Target, inorganic pyrophosphatase: MEFDVTVEIPKGQRNKYEVDHETGRIRLDRTLFTATQYPADYGYIEGTLGDDGDPLDALVLLQEPTFPGCLIRCRAIGMFRMTDEKGGDDKVLCVPAADPRQEHLRDIHHLPEFDRLEIQHFFEVYKDLEPGKSVEGANWVGRSDAEAEIEKSRERYRQGIESGTYHDPGMQPIAHPSPTDD

Starting design, a 70-residue minibinder: GELERAVRDLLRNPEFQEWFGRKVSRYMAWFERNGASEEEIAEFLGYLRLMIIRMAREVARERAEEEAAQ

Modelled complex:
């Protein structure tokens, strides 16, 4: 199974970027004042819709970070599953599908222990920074569970589009400012 | 004590040494390209300290669970 990930926040970045769903443009939310850095390129899986109404989140393992808005064809190796009061909060862990340097990473047990611990630590700390949030029951699941979740999220997306209950901002042309703008 | 032993064992772990080396090399390359303030250096060192302590505790917990299961 292969899928596209749109990167929002590159690995090691202190700038918190996000996609503005009204325009399709990249917006800087804020600059973090701490050494808190994203442990991998972070973004979302195109053509998916989670139970919470947002696309399925992804972390892309890369040696060198990319940039906000970069589109990467990926394959899953596992998923970090967290539970909160609203249910699951899943982060798919993936690699570029065509990168031969990553060929040995096929499932979660191939991820080096300390990379796994760094990613886990990041999400546990990141949740503590959100007001009124708590994390209960966090665990890693393998490639098969990750692929099942992606397929469910793809079906939810397709049904939302067909029924008219969801509108994907990426299906609209990005407006360009006129040459006379500042 | 128990934390000191866990940290000592962590620092001798070849997989940790590989992770640690990659992390330091990445930051040193960034500092060379961009320059680093004393504050940025202190933040990086604080991050390394925090990760060492937390990783040492987590690895020690996992090993204790494995031993209890034997």
């Amino acid at each position: 199974m292969e899928f596209d990930v749109t990167v929002e926040i590159p690995k090691g970045q202190r700038n918190k970027y996000e996609v503005d769903h009204e325009t399709g443009r990249i917006r800087l939310d804020r600059t973090l004042f701490t050494a808190t850095q994203y442990p991998a390129d972070y973004g979302y899986i195109e053509g998916t819709l989670g139970d919470d109404g947002d696309p399925l989140d992804a972390l892309v393992l890369l040696q060198e970070p990319t940039f906000p808005g970069c589109l990467i064809r990926c394959r899953a190796i596992g998923m970090f599953r967290m539970t909160d009061e609203k249910g699951g909060d899943d982060k798919v862990l993936c690699v570029p599908a065509a990168d031969p340097r990553q060929e040995h990473l096929r499932d979660i047990h191939h991820l080096p222990e300390f990379d796994r611990l760094e990613i886990q630590h990041f999400f546990e700390v990141y949740k503590d920074l959100e007001p009124g949030k708590s994390v209960e029951g966090a665990n890693w699941v393998g490639r098969s569970d990750a692929e099942a979740e992606i397929e469910k999220s793809r079906e939810r997306y397709r049904q939302g589009i067909e029924s008219g209950t969801y509108h994907d901002p990426g299906m609209q042309p990005i407006a360009h400012p006129s040459p006379t703008d500042d | 004590g128990e934390l000191e032993r866990a940290v000592r064992d962590l620092l001798r772990n070849p997989e940790f040494q590989e992770w640690f080396g990659r992390k330091v090399s990445r930051y040193m390359a960034w500092f060379e390209r961009n320059g680093a303030s004393e504050e940025e250096i202190a933040e990086f060192l604080g991050y390394l300290r925090l990760m060492i302590i937390r990783m040492a505790r987590e690895v020690a917990r996992e090993r204790a669970e494995e031993e209890a299961a034997q």

The site centres on a target helix that presents F114, L117 and H121 among the charged E113, D115, R116 and E118. Beside it lie target loops carrying K11, R14, T34 and Q37. The binder covers both areas, mainly with its second and third helices. All structures and binding outcomes here are computed predictions, with no experimental measurement behind them. Each variant is compared with the parent sequence, meaning the best design up to that point.

The first mutation is F16→L, in the binder's second helix, where the phenylalanine rests against target F114. The variant is less likely to bind, by the model. It has no reliably predicted placement on the target, so its contacts cannot be read. Leucine is still hydrophobic, which suggests that the size or flat face of the ring matters.

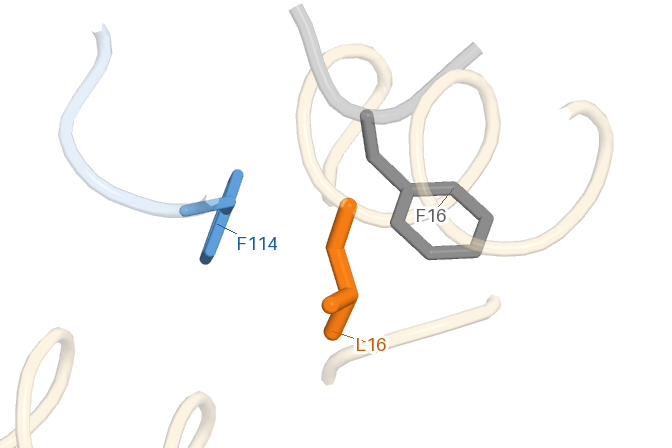
F16→L beside target F114, with the old side chain in gray, the new one in orange and the target in blue. Only one of the repeated predictions is pictured each time, with dashes for its possible hydrogen bonds; the text counts only contacts that most of the models share.

R26→W, further along that helix, replaces an arginine lying against target K11, positive charge next to positive charge. The modelled interaction gets stronger, and W26 joins the parent sequence. The tryptophan contacts target K11, G12 and P65 and hydrogen-bonds to Q37. It probably helps both by removing repulsion and by giving these loops a broad ring to lie against.

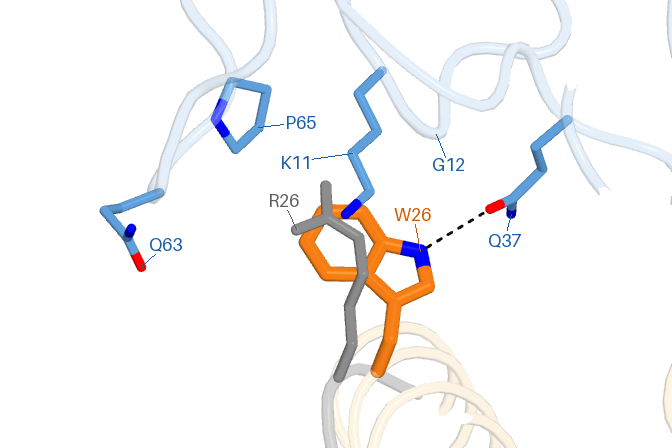
R26→W among target K11, G12, Q37, Q63 and P65.

F16→V puts a short, branched side chain in place of the ring that meets target F114. This variant underperforms badly in silico. No dependable bound arrangement emerges, and as with leucine, the likely cause is lost aromatic surface against F114.

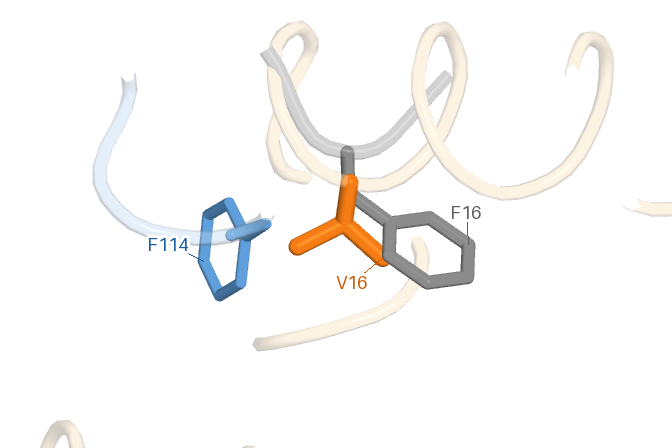
F16→V next to target F114.

R22→K changes the second-helix residue that forms a salt bridge with target D115. The modelled interaction weakens. Lysine keeps the charge but makes no consistent contact with the target, so the bridge appears to need arginine's longer reach or its forked hydrogen-bonding group.

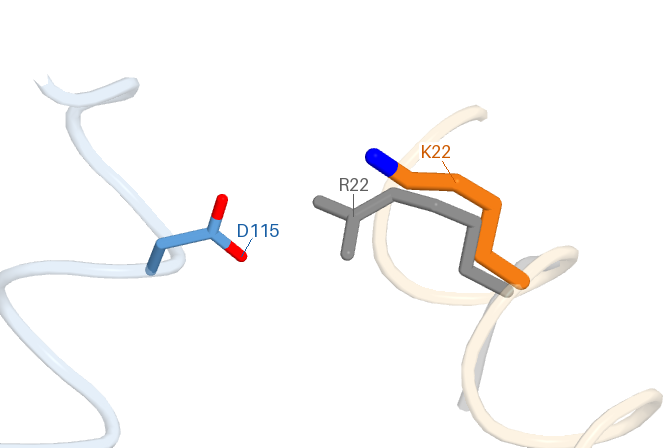
R22→K with target D115.

In the binder's third helix, E40→H replaces the salt-bridge partner of target R14. By the model, binding becomes less likely. The histidine only grazes R14, and as a mostly neutral residue it presumably cannot replace the attraction of a carboxylate.

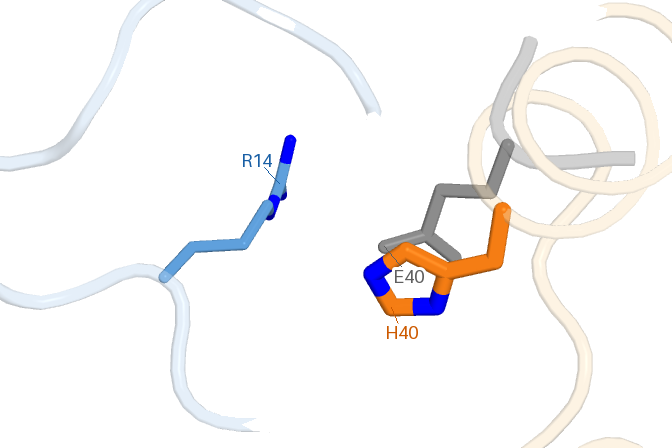
E40→H with target R14.

M51→Q alters a third-helix methionine that nestles against target E118 and H121. The modelled interaction gets much weaker, and the binder's position becomes uncertain. Glutamine is similar in length, so the problem may be burying a polar amide where a nonpolar side chain sat. Even charged and polar target residues offer carbon surfaces for packing.

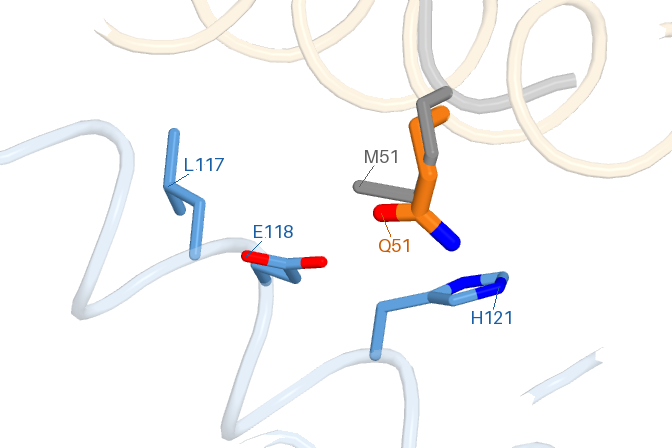
M51→Q, overlaid on the parent's pose, with target L117, E118 and H121.

One turn along, M55→V shortens a side chain that spans target F114, L117 and E118. The variant underperforms in silico. Valine still touches F114 and L117 but no longer reaches E118. Nearby contacts also shift: binder W19 moves its hydrogen bond from target E118 to D115, and binder N13 leaves target F114. Methionine's length seems to help seat this part of the interface.

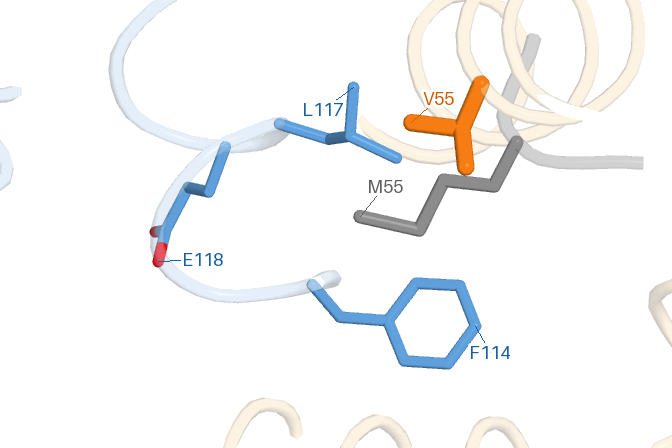
M55→V facing target F114, L117 and E118.

E43→A trims a third-helix glutamate that, in the current parent sequence, lies against target A35. The model rates this variant less likely to bind. Alanine keeps the A35 contact, so the contacts do not explain the loss.

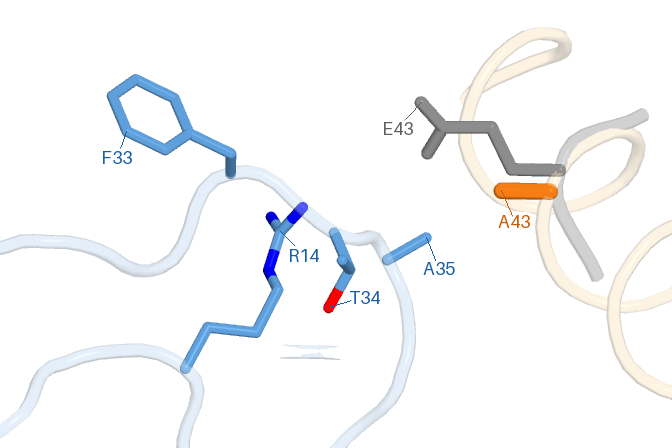
E43→A near target R14, F33, T34 and A35.

M51→Y brings an aromatic ring to the position between target E118 and H121. Binding is far less likely, by the model, and no trustworthy complex is predicted. Tyrosine may be too bulky and rigid for the space. Together with the glutamine result, this points to a need for a flexible, nonpolar side chain.

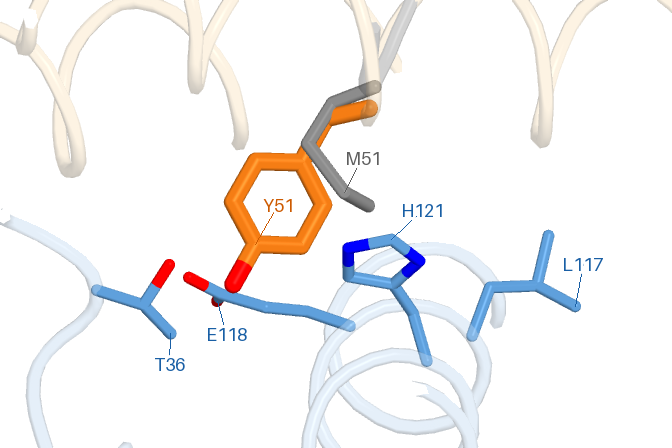
M51→Y, overlaid on the parent's pose, with target T36, L117, E118 and H121.

W19→K replaces a second-helix tryptophan that covers target F114, D115 and E118 and hydrogen-bonds to E118. The variant underperforms by a wide margin in silico, and cannot be placed on the target with confidence. A positive charge might seem suited to two acidic neighbours, but it apparently cannot stand in for a ring that supplies both broad packing and a hydrogen bond.

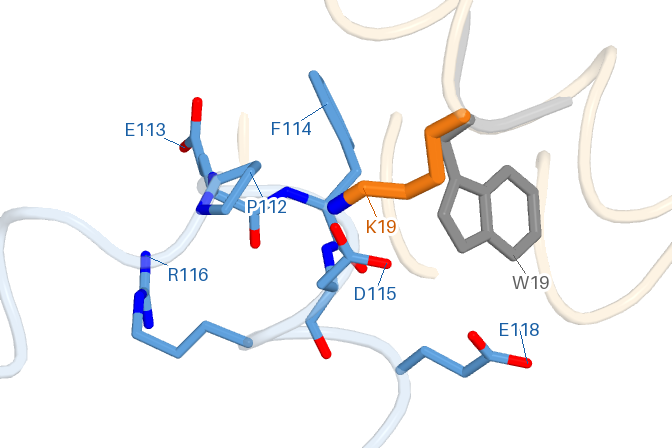
W19→K, overlaid on the parent's pose, with target P112 through R116 and E118.

M55→A leaves only a methyl group where methionine meets target F114, L117 and E118. The modelled interaction gets weaker. Alanine touches F114 alone, and binder Y47 gives up its hydrogen bond to target E118 while coming against H121. As with valine, a shorter side chain probably leaves this space underfilled.

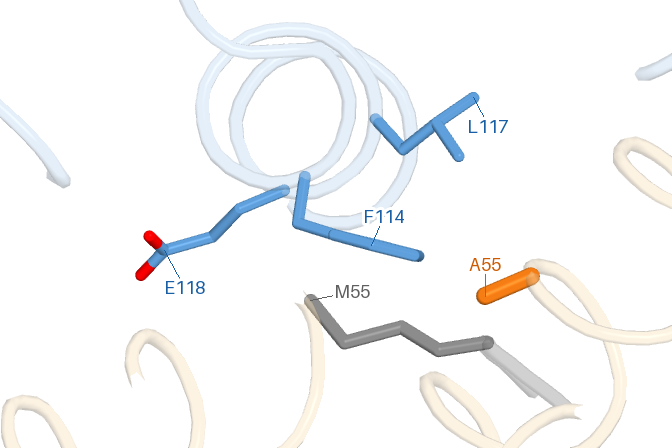
M55→A facing target F114, L117 and E118.

L50→S swaps a third-helix leucine, which leans on target H121, for a small polar residue. The variant outperforms the parent sequence in silico, and S50 is carried forward alongside W26. Serine hydrogen-bonds to H121. Binder Y47 loses its hydrogen bond to target E118 but settles against H121 and V125, and binder W30 meets target Q37. The gain may come from giving the histidine a polar partner, from making room for neighbours to repack, or both.

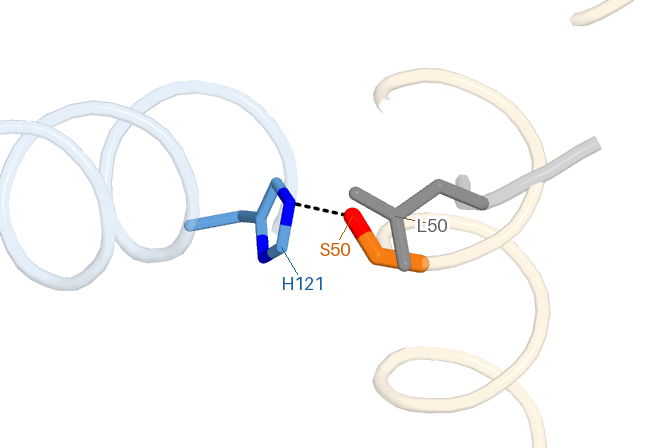
L50→S beside target H121.

W19→T places a small hydroxyl-bearing residue where tryptophan lies across target F114, D115 and E118 and donates a hydrogen bond to E118. The modelled interaction weakens sharply, leaving no clear binding arrangement. Neither lysine nor threonine substitutes here, which supports the idea that the large ring is what counts.

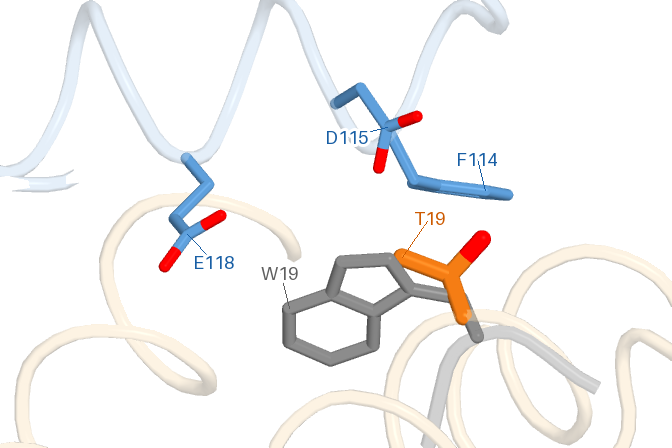
W19→T with target F114, D115 and E118.

R54→F changes a third-helix arginine that lies against target H121 and E124, with a hydrogen bond to the former and a salt bridge to the latter. This variant is more likely to bind, by the model, and F54 enters the parent sequence. The ring fits against target Q120, H121 and V125, while binder W30 parts from target Q37 and binder Y47 from target V125. Nonpolar packing here seems to be worth more than the arginine's polar bonds, which have to compete with water.

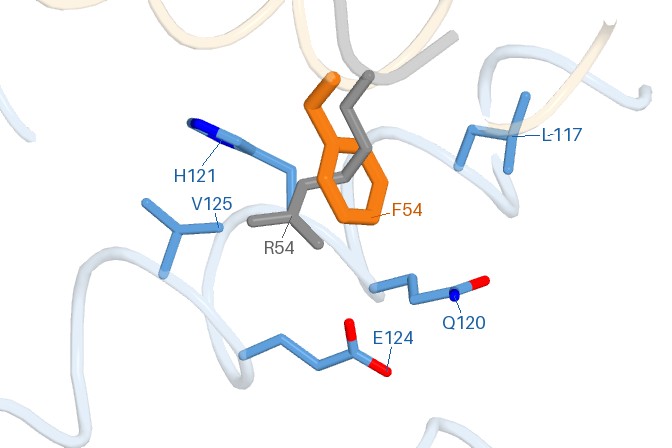
R54→F among target L117, Q120, H121, E124 and V125.

S50→I exchanges the serine that hydrogen-bonds to target H121 for a branched hydrophobic residue. In silico, it underperforms. Isoleucine touches H121 without the hydrogen bond, and binder Y47 leaves H121 to bond with target E118 again. This largely reverses the local changes seen with L50→S and suggests that a small polar residue suits the position.

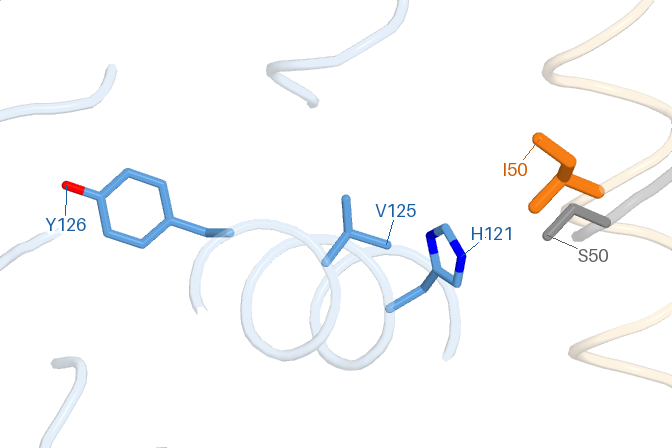
S50→I with target H121, V125 and Y126.

Y47→N replaces a third-helix ring resting on target H121 with a short amide. The modelled interaction is about unchanged, and the parent sequence keeps Y47. Asparagine hydrogen-bonds to target Y126, while binder W26 gains contact with target G12 and loses its hydrogen bond to Q37. These gains and losses may roughly cancel.

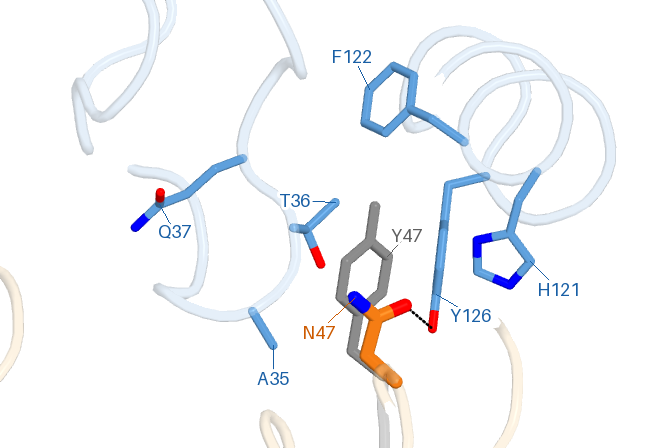
Y47→N among target A35, T36, Q37, H121, F122 and Y126.

F16→V is made again, now with S50 and F54 present, at the ring that still contacts target F114. The variant is less likely to bind, by the model, though the drop is smaller than before. Valine stays against F114, but binder N13 loses its contact there. The changes around target H121 may help hold the binder in place without making up for the missing ring.

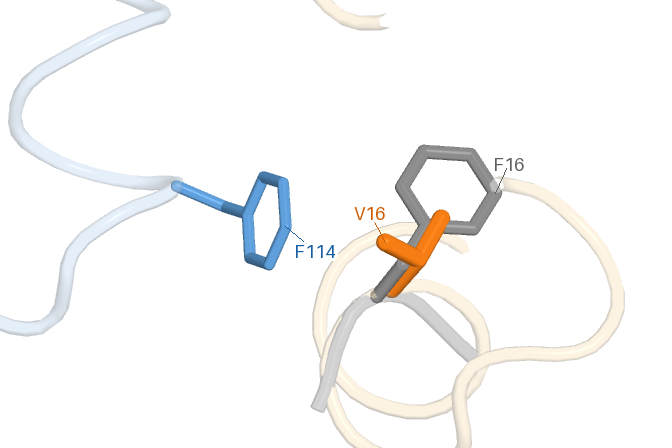
F16→V beside target F114.

The best design overall carries R26→W, L50→S and R54→F. It far outperforms the starting design in silico, and its interface is predicted with confidence.

Final sequence: GELERAVRDLLRNPEFQEWFGRKVSWYMAWFERNGASEEEIAEFLGYLRSMIIFMAREVARERAEEEAAQ

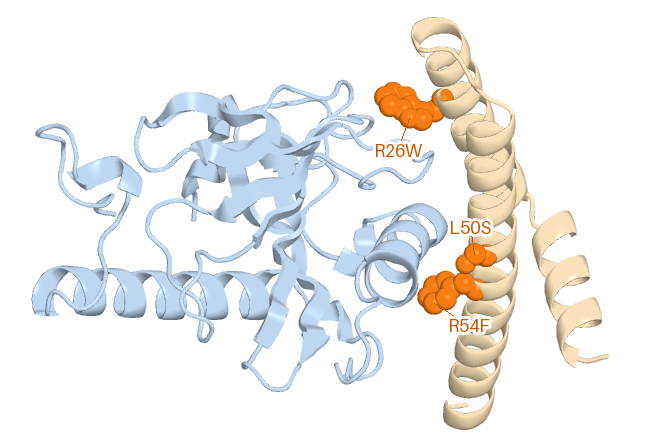
The whole final complex, with the target in pale blue, the binder in pale orange and the side chains that differ from the start as orange spheres.

The predictions favor a binder that covers target F114, L117, E118 and H121 with large, mostly nonpolar side chains: aromatic rings at binder positions 16 and 19, and long, flexible methionines at 51 and 55. Around target H121, they favor a small hydrogen-bonding residue at binder position 50 and a phenylalanine at 54 that also reaches target Q120 and V125. At the loops, they prefer tryptophan at binder position 26 to an arginine beside target K11. The charge pairs worth keeping are binder R22 with target D115 and binder E40 with target R14. Binder E43 is also preferred to alanine, for unclear reasons, while position 47 accepts either tyrosine or asparagine. The changes to avoid most, by the model, are shrinking the rings at binder positions 16 and 19 and putting a polar or bulky aromatic side chain at 51, followed by shortening the side chain at 55.